# Mutating a nanobody against a DUF4224 domain-containing protein

The target was a DUF4224 domain-containing protein from the Brucella/Ochrobactrum group.

Target sequence: MNSAPQPALIDPRELTPTERKLLREVATYKFYRRRNGWAIPGQGSKVSLRSVDNLSRKHLISDRSECLRLTGVGQMVLAVMQERERAKTERKAAQ

Starting nanobody, numbered sequentially: QVQLQESGGGLVQPGGSLRLSCAASGSISKINLMGWYRQTPGNQRELVATILSSGSIVYADSLKGRFTISRENAENTVYLQMNSLKPEDTAIYYCKYLAVVDEFSAVSYWGQGTQVTVSS

The two are predicted to dock like this:
């Protein structure tokens, strides 16, 4: 059985807004498998299998456990995203 | 464990240039990010630039092409070329090393910081 290929490093700017939102949410909440996607317990909204597949193919999250998990690469990409957002907020406040 | 060695800071006149270096040693991960942040008194550290081991680069928007980040993967060393320096670039510049250490973990390390002072 082949192990997963070596993770590709992706520039955070190549992610769609939906992908960036999901990456942040997986870092914050536990998403559990449902019949037609993944959801946080007690919330009505769900994340589709297609959205999860998009991030999984980029090696940013894993869907192989009972809940979604950030990979190490996902954590790195998220960190870059958050630093850019912080820098924008800081510049805006300084005006 | 990872050790970071920063160098290249100092005092320079406005309009001048400096090149910062940061070498990582120890338990080096193949998948990593290196970069530079800076901090002035009373403020949070702010992003200057990061570069992934793949070569992908992110700059803070405010730099407008005055700073260039580069790396030598064979030596696990990142550089920041700072041109057209202005007094507002005065800060402590910190090297950051963020490494993927297993499938589900990334660990960050920070340098001790190097002072850059732009003053006549």
């Amino acid at each position: 059985m082949n192990s997963a290929p070596q993770p590709a490093l992706i520039d955070p700017r190549e992610l769609t807004p939906t992908e960036r939102k999901l990456l942040r949410e997986v870092a914050t909440y536990k998403f559990y498998r449902r019949r037609n996607g993944w959801a946080i317990p007690g919330q009505g909204s769900k994340v589709s299998l297609r959205s999860v597949d998009n991030l999984s193919r980029k090696h940013l999250i894993s869907d192989r456990s009972e809940c979604l998990r950030l990979t190490g690469v996902g954590q790195m990409v998220l960190a870059v995203m958050q630093e850019r957002e912080r820098a924008k907020t800081e510049r805006k406040a300084a005006q | 464990q990872v050790q970071l060695q920063e160098s290249g800071g100092g005092l320079v006149q406005p309009g001048g240039s400096l090149r910062l270096s940061c070498a990582a040693s120890g338990s080096i991960s193949k998948i990593n990010l290196m970069g530079w942040y800076r901090q002035t008194p009373g403020n949070q550290r702010e992003l200057v630039a990061t570069i992934l081991s793949s070569g992908s680069i992110v700059y803070a928007d405010s730099l407008k092409g005055r700073f260039t980040i580069s790396r030598e993967n064979a030596e696990n060393t990142v550089y920041l070329q700072m041109n057209s320096l202005k007094p507002e670039d005065t800060a402590i510049y910190y090297c950051k090393y963020l490494a993927v250490v297993d499938e589900f973990s990334a660990v960050s390390y920070w340098g001790q910081g190097t002072q850059v002072t732009v003053s006549s």

All structures and binding effects described here were computed, not measured.

## 1. N32K

Asn32, in the binder's CDR1, only grazed target Met76. Carrying N32K, the binder was predicted to perform much like the starting design, which remained the reference (the best design so far). Lysine also just brushed Met76, apparently adding little.

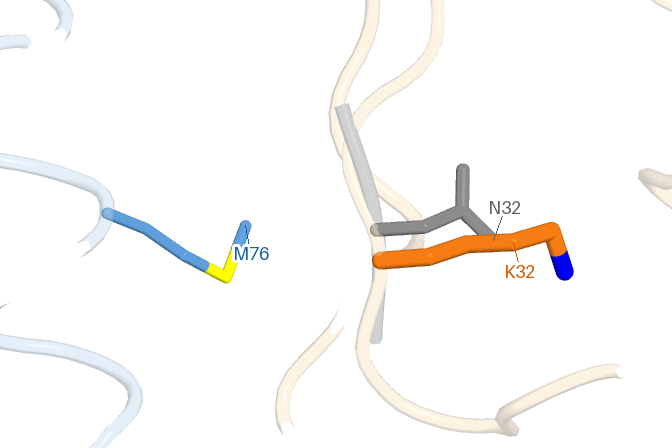
N32K beside target Met76, with the old side chain gray, the new one orange and target residues blue. Dashes in these pictures mark polar contacts in a single prediction; a bond that most other predictions lack is treated as absent in the text.

## 2. I31Y and E103D

Ile31 in CDR1 packed against target Pro7, while Glu103 in CDR3 shared a backbone hydrogen bond with target Gly72. With I31Y and E103D, predicted binding deteriorated sharply. No reliable pose emerged, so neither the bulkier ring nor the shorter acid could be singled out.

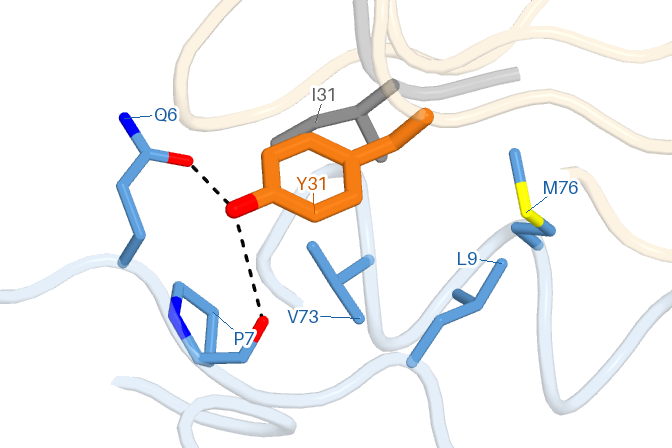
I31Y with target Gln6, Pro7, Leu9, Val73 and Met76.

## 3. L98M

Leu98 in CDR3 rested on target Met76. Owing to L98M, the modelled complex strengthened, and this design became the reference. Methionine kept that contact and also reached target Ala79. Its longer, flexible side chain probably covered this nonpolar helix face better, outweighing a lost salt bridge between binder Asp61 and target Arg84.

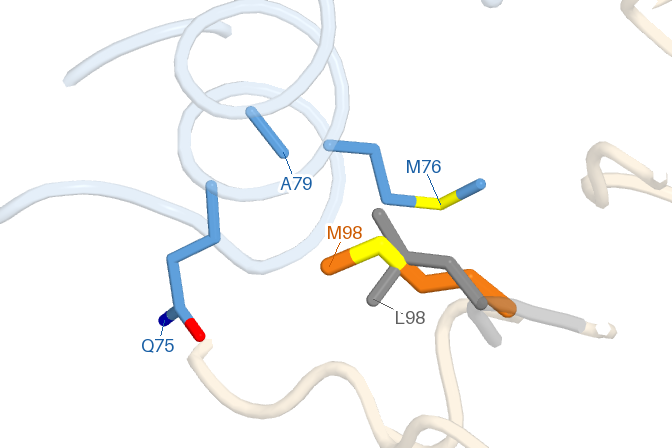
L98M with target Gln75, Met76 and Ala79.

## 4. E103V and F104Q

In CDR3, Glu103 bonded to the target's Gly72 backbone and formed a salt bridge with its Arg64. Phe104 lay against target Ser62 and Arg69, its backbone bonded to Gln75. Carrying E103V and F104Q, the binder was predicted to be far weaker. It had no dependable pose, perhaps through losing the charge, the aromatic packing or both.

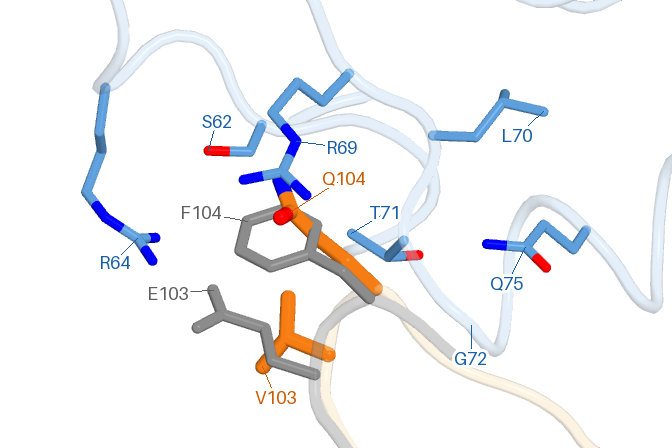
E103V and F104Q laid onto the earlier pose, near target Arg64, Arg69, Gly72 and Gln75.

## 5. V100T

Val100 in CDR3 packed on target Gly72 and Val73. With V100T, computed binding fell below the reference. Threonine kept both contacts and hydrogen-bonded to target Gln6, but binder Met98 lost target Ala79. A hydroxyl seemed poorly suited to this nonpolar patch, even with a bonding partner.

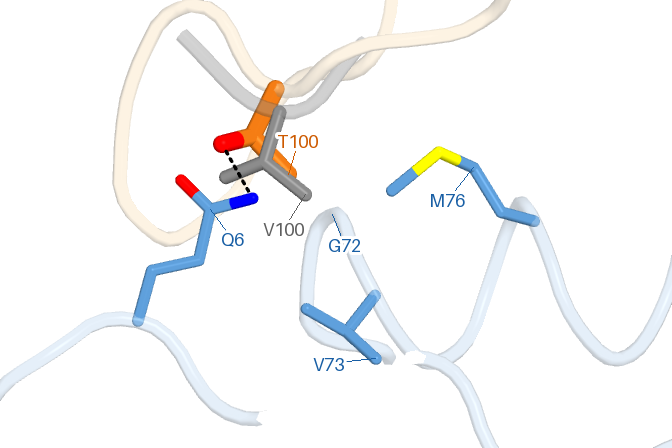
V100T with target Gln6, Gly72, Val73 and Met76.

## 6. N32K, L52T, V58N and D102G

Asn32 grazed target Leu9 and Met76, and CDR3's Asp102 grazed Gly72. In CDR2, Leu52 packed on target Leu9 and Val58 on Arg84. Owing to these four mutations, the modelled complex weakened. The binder adopted a different pose, with Thr52 against target Gln75 and Asn58 against Arg69 and Gln75, bonded to the Leu70 backbone. Losing two nonpolar CDR2 side chains may have loosened the original arrangement, though no mutation was isolated.

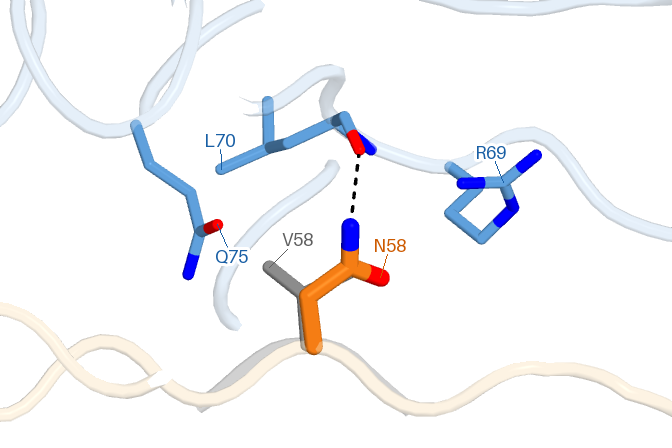
V58N with target Arg69, Leu70 and Gln75, the old binder laid onto the new pose.

## 7. S53F and S54Y

In CDR2, Ser53 brushed target Leu9, and Ser54 hydrogen-bonded to its backbone. Carrying S53F and S54Y, the binder was expected to be weaker than the reference. Phe53 found no steady partner, and Tyr54 merely skimmed target Leu9 and Ile10, without the bond. The rings were probably too large for so close an approach.

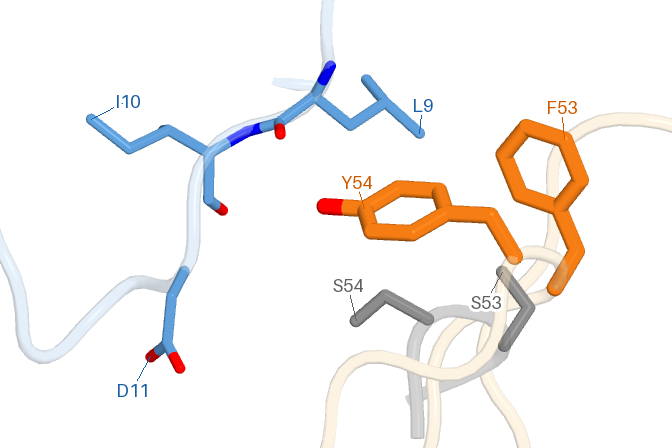
S53F and S54Y with target Leu9, Ile10 and Asp11.

## 8. L33I

Leu33 in CDR1 packed on target Leu9 and Met76. With L33I, predicted binding held steady, and the reference was unchanged. Isoleucine made the same contacts, suggesting that either branching pattern fitted.

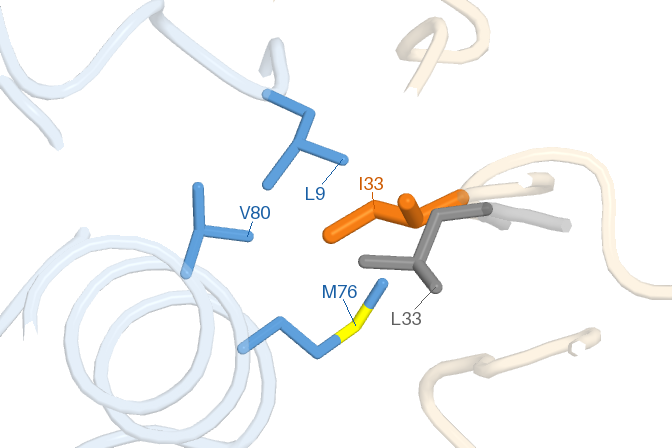
L33I with target Leu9, Met76 and Val80.

## 9. N32K, M34R, V58N and S108D

Asn32 lightly touched target Leu9 and Met76, and Val58 rested on Arg84. Neither Met34 in CDR1 nor Ser108 in CDR3 made steady target contact. Owing to these mutations, the modelled complex strengthened, and all four entered the reference.

Lys32 packed on target Gln6, Leu9 and Met76 and bonded to the Pro7 backbone. Asn58 stayed on Arg84, while Arg34 and Asp108 lacked steady target partners. Binder Ser53 and Ser56 gained hydrogen bonds to the target's Leu9 backbone and Arg13, respectively. A closer CDR2 fit may have offset some lost helix packing, but this step could not apportion the credit.

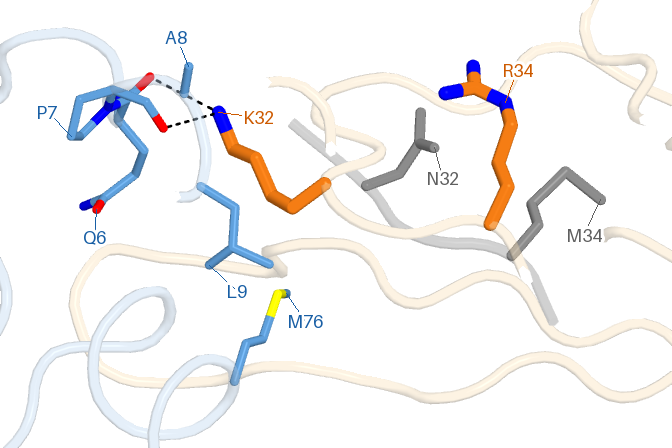
N32K and M34R with target Gln6, Pro7, Ala8, Leu9 and Met76.

## 10. K32G and D102G

Lys32 contacted target Gln6, Pro7, Leu9 and Met76, whereas Asp102 had no steady target partner. Carrying K32G and D102G, the binder was predicted to be stronger, and it became the reference. Both glycines barely met the target, but binder Met98 regained target Ala79, Val100 regained Gly72, and framework Leu47 moved from Glu83 to Ala87. Removing one or both side chains may have let the loops settle against the helix.

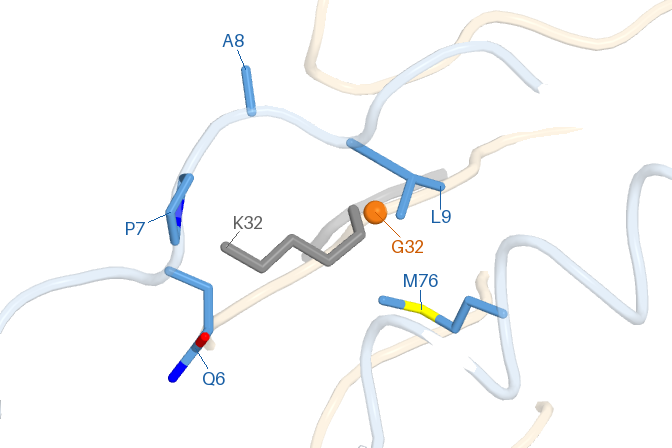
K32G with target Gln6, Pro7, Ala8, Leu9 and Met76.

## 11. M98T and S105G

Met98 covered target Met76 and Ala79, and Ser105 in CDR3 grazed Gly72 and Gln75. With M98T and S105G, computed binding deteriorated. Gly105 made the same light contacts, but Thr98 reached only Met76. This was consistent with step 3, where length appeared useful, although the glycine may have contributed.

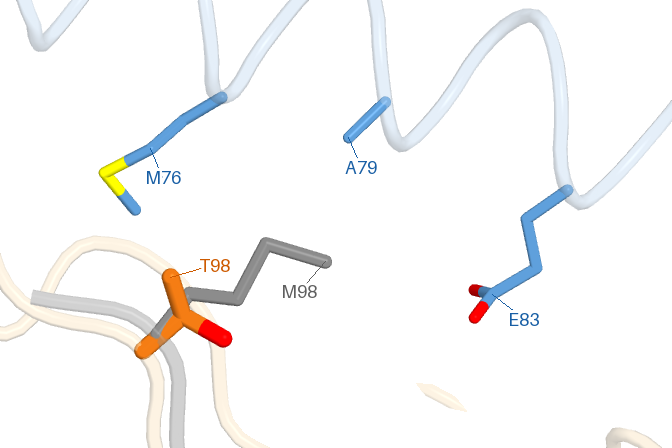
M98T with target Met76, Ala79 and Glu83.

## 12. R34M

Arg34 had no steady contact with the target. Owing to the reversion R34M, the modelled complex weakened greatly. Methionine made no steady contact either, yet the Ser53 and Ser56 bonds gained in step 9 vanished, as did binder Leu47's packing on target Ala87. Arginine therefore seemed to act indirectly, perhaps through loop shape or charge; the contacts did not show how.

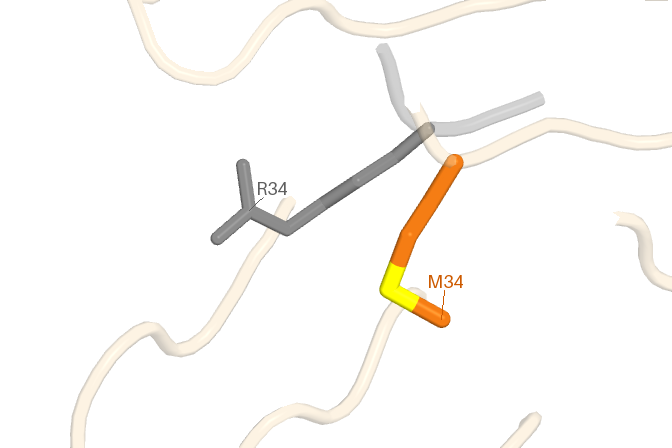
R34M, with no target residue close enough to be drawn.

## 13. S54D

Ser54 packed on target Ala8 and bonded to the Leu9 backbone. Carrying S54D, the binder was expected to be weaker than the reference. Aspartate packed on Leu9 and bonded to the target's Asp11 backbone instead, but approached its Glu14, and binder Ser56 lost target Arg13. Repulsion between the acids was a likely cost. Together with step 7, this pointed to a small, neutral residue here.

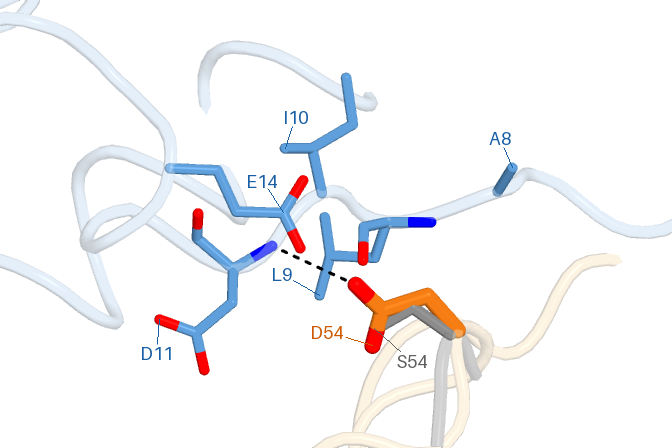
S54D with target Ala8, Leu9, Ile10, Asp11 and Glu14.

## 14. L33M

Leu33 now only skimmed target Leu9, Val80 and Glu83. With L33M, predicted binding was about the same, and leucine was retained. Methionine grazed Val80 alone, so exact shape again seemed unimportant.

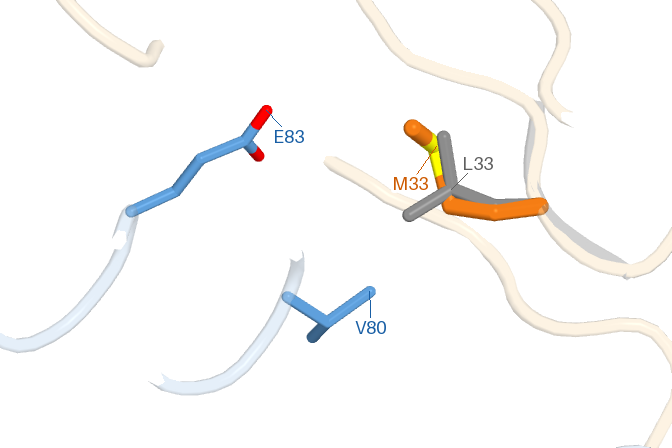
L33M with target Val80 and Glu83.

## 15. G32L

Gly32 lay lightly against target Leu9 and Met76. Owing to G32L, the modelled complex became much weaker. Leucine packed on target Leu9, Val73 and Met76, but binder Leu47, Met98 and Val100 lost their contacts with Ala87, Ala79 and Gly72, respectively. The added bulk may have propped the binder away from the helix, reversing the gains of step 10.

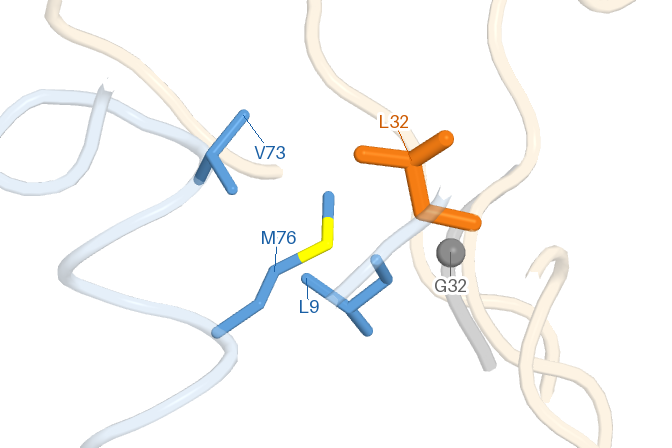
G32L with target Leu9, Val73 and Met76.

## 16. L33E

Leu33 sat at the edge of contact with target Leu9, Val80 and Glu83. Carrying L33E, the binder was predicted to be far weaker. No trustworthy pose was found. Since isoleucine and methionine had been tolerated, the likely problem was a negative charge among nonpolar residues and near target Glu83.

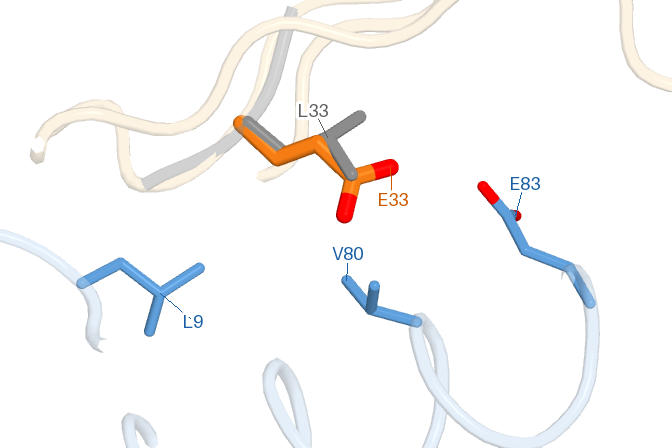
L33E laid onto the earlier pose, with target Leu9, Val80 and Glu83.

## 17. G32V and S105F

Gly32 brushed target Leu9 and Met76, and Ser105 brushed Gly72 and Gln75. With G32V and S105F, computed binding deteriorated severely. The pose shifted, placing Val32 on target Tyr32 and Pro41, and Phe105 on target Arg34 and Arg35. Either larger side chain may have been too bulky for the original site.

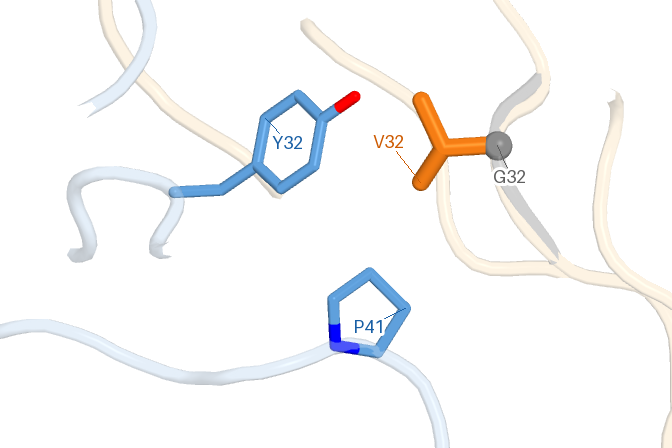
G32V with target Tyr32 and Pro41, the old binder laid onto the new pose.

## The final design and what the target favored

The best design came from step 10 and carried N32G, M34R, V58N, L98M, D102G and S108D. It was predicted to bind far better than the starting nanobody, with a confidently modelled interface.

Final sequence: QVQLQESGGGLVQPGGSLRLSCAASGSISKIGLRGWYRQTPGNQRELVATILSSGSINYADSLKGRFTISRENAENTVYLQMNSLKPEDTAIYYCKYMAVVGEFSAVDYWGQGTQVTVSS

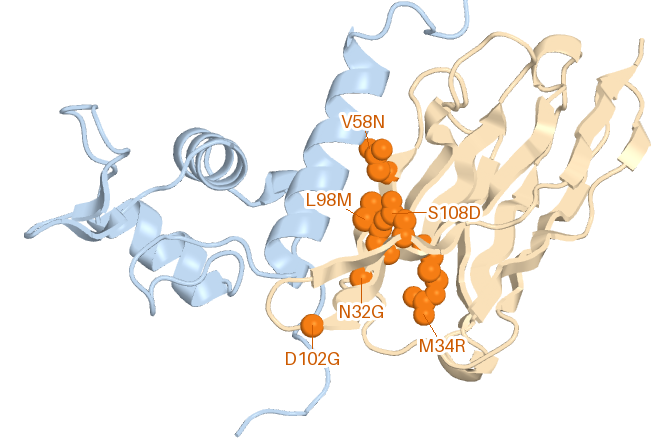
The final complex, with the target pale blue, the binder pale orange and side chains that differ from the start as orange spheres.

The predictions favored nonpolar CDR3 side chains on the target helix: a long Met98 over Met76 and Ala79, and Val100 over Gly72, Val73 and Met76. Binder Glu103 and Phe104 added backbone bonds to target Gly72 and Gln75, although their side chains were only changed in pairs of mutations. Farther along the helix, binder Tyr37 and Lys96 engaged Glu83, Asn58 met Arg84 and Leu47 met Ala87.

Against the target's N-terminal loop, the models favored small, neutral hydrogen-bonding residues in CDR2. Ser53 and Ser54 bonded to the Leu9 backbone, and Ser56 to Asp11 and Arg13, with Leu52 packed alongside. In CDR1, they favored a nonpolar residue at 33, arginine at 34 despite its lack of steady contact, and glycine at 32, introduced together with Gly102.

The predictions argued against acids at binder positions 33 and 54, a hydroxyl at 100, paired aromatic rings at 53 and 54, and branched nonpolar bulk at 32. An added contact tended to be a poor trade when it cost helix packing or CDR2 hydrogen bonds elsewhere.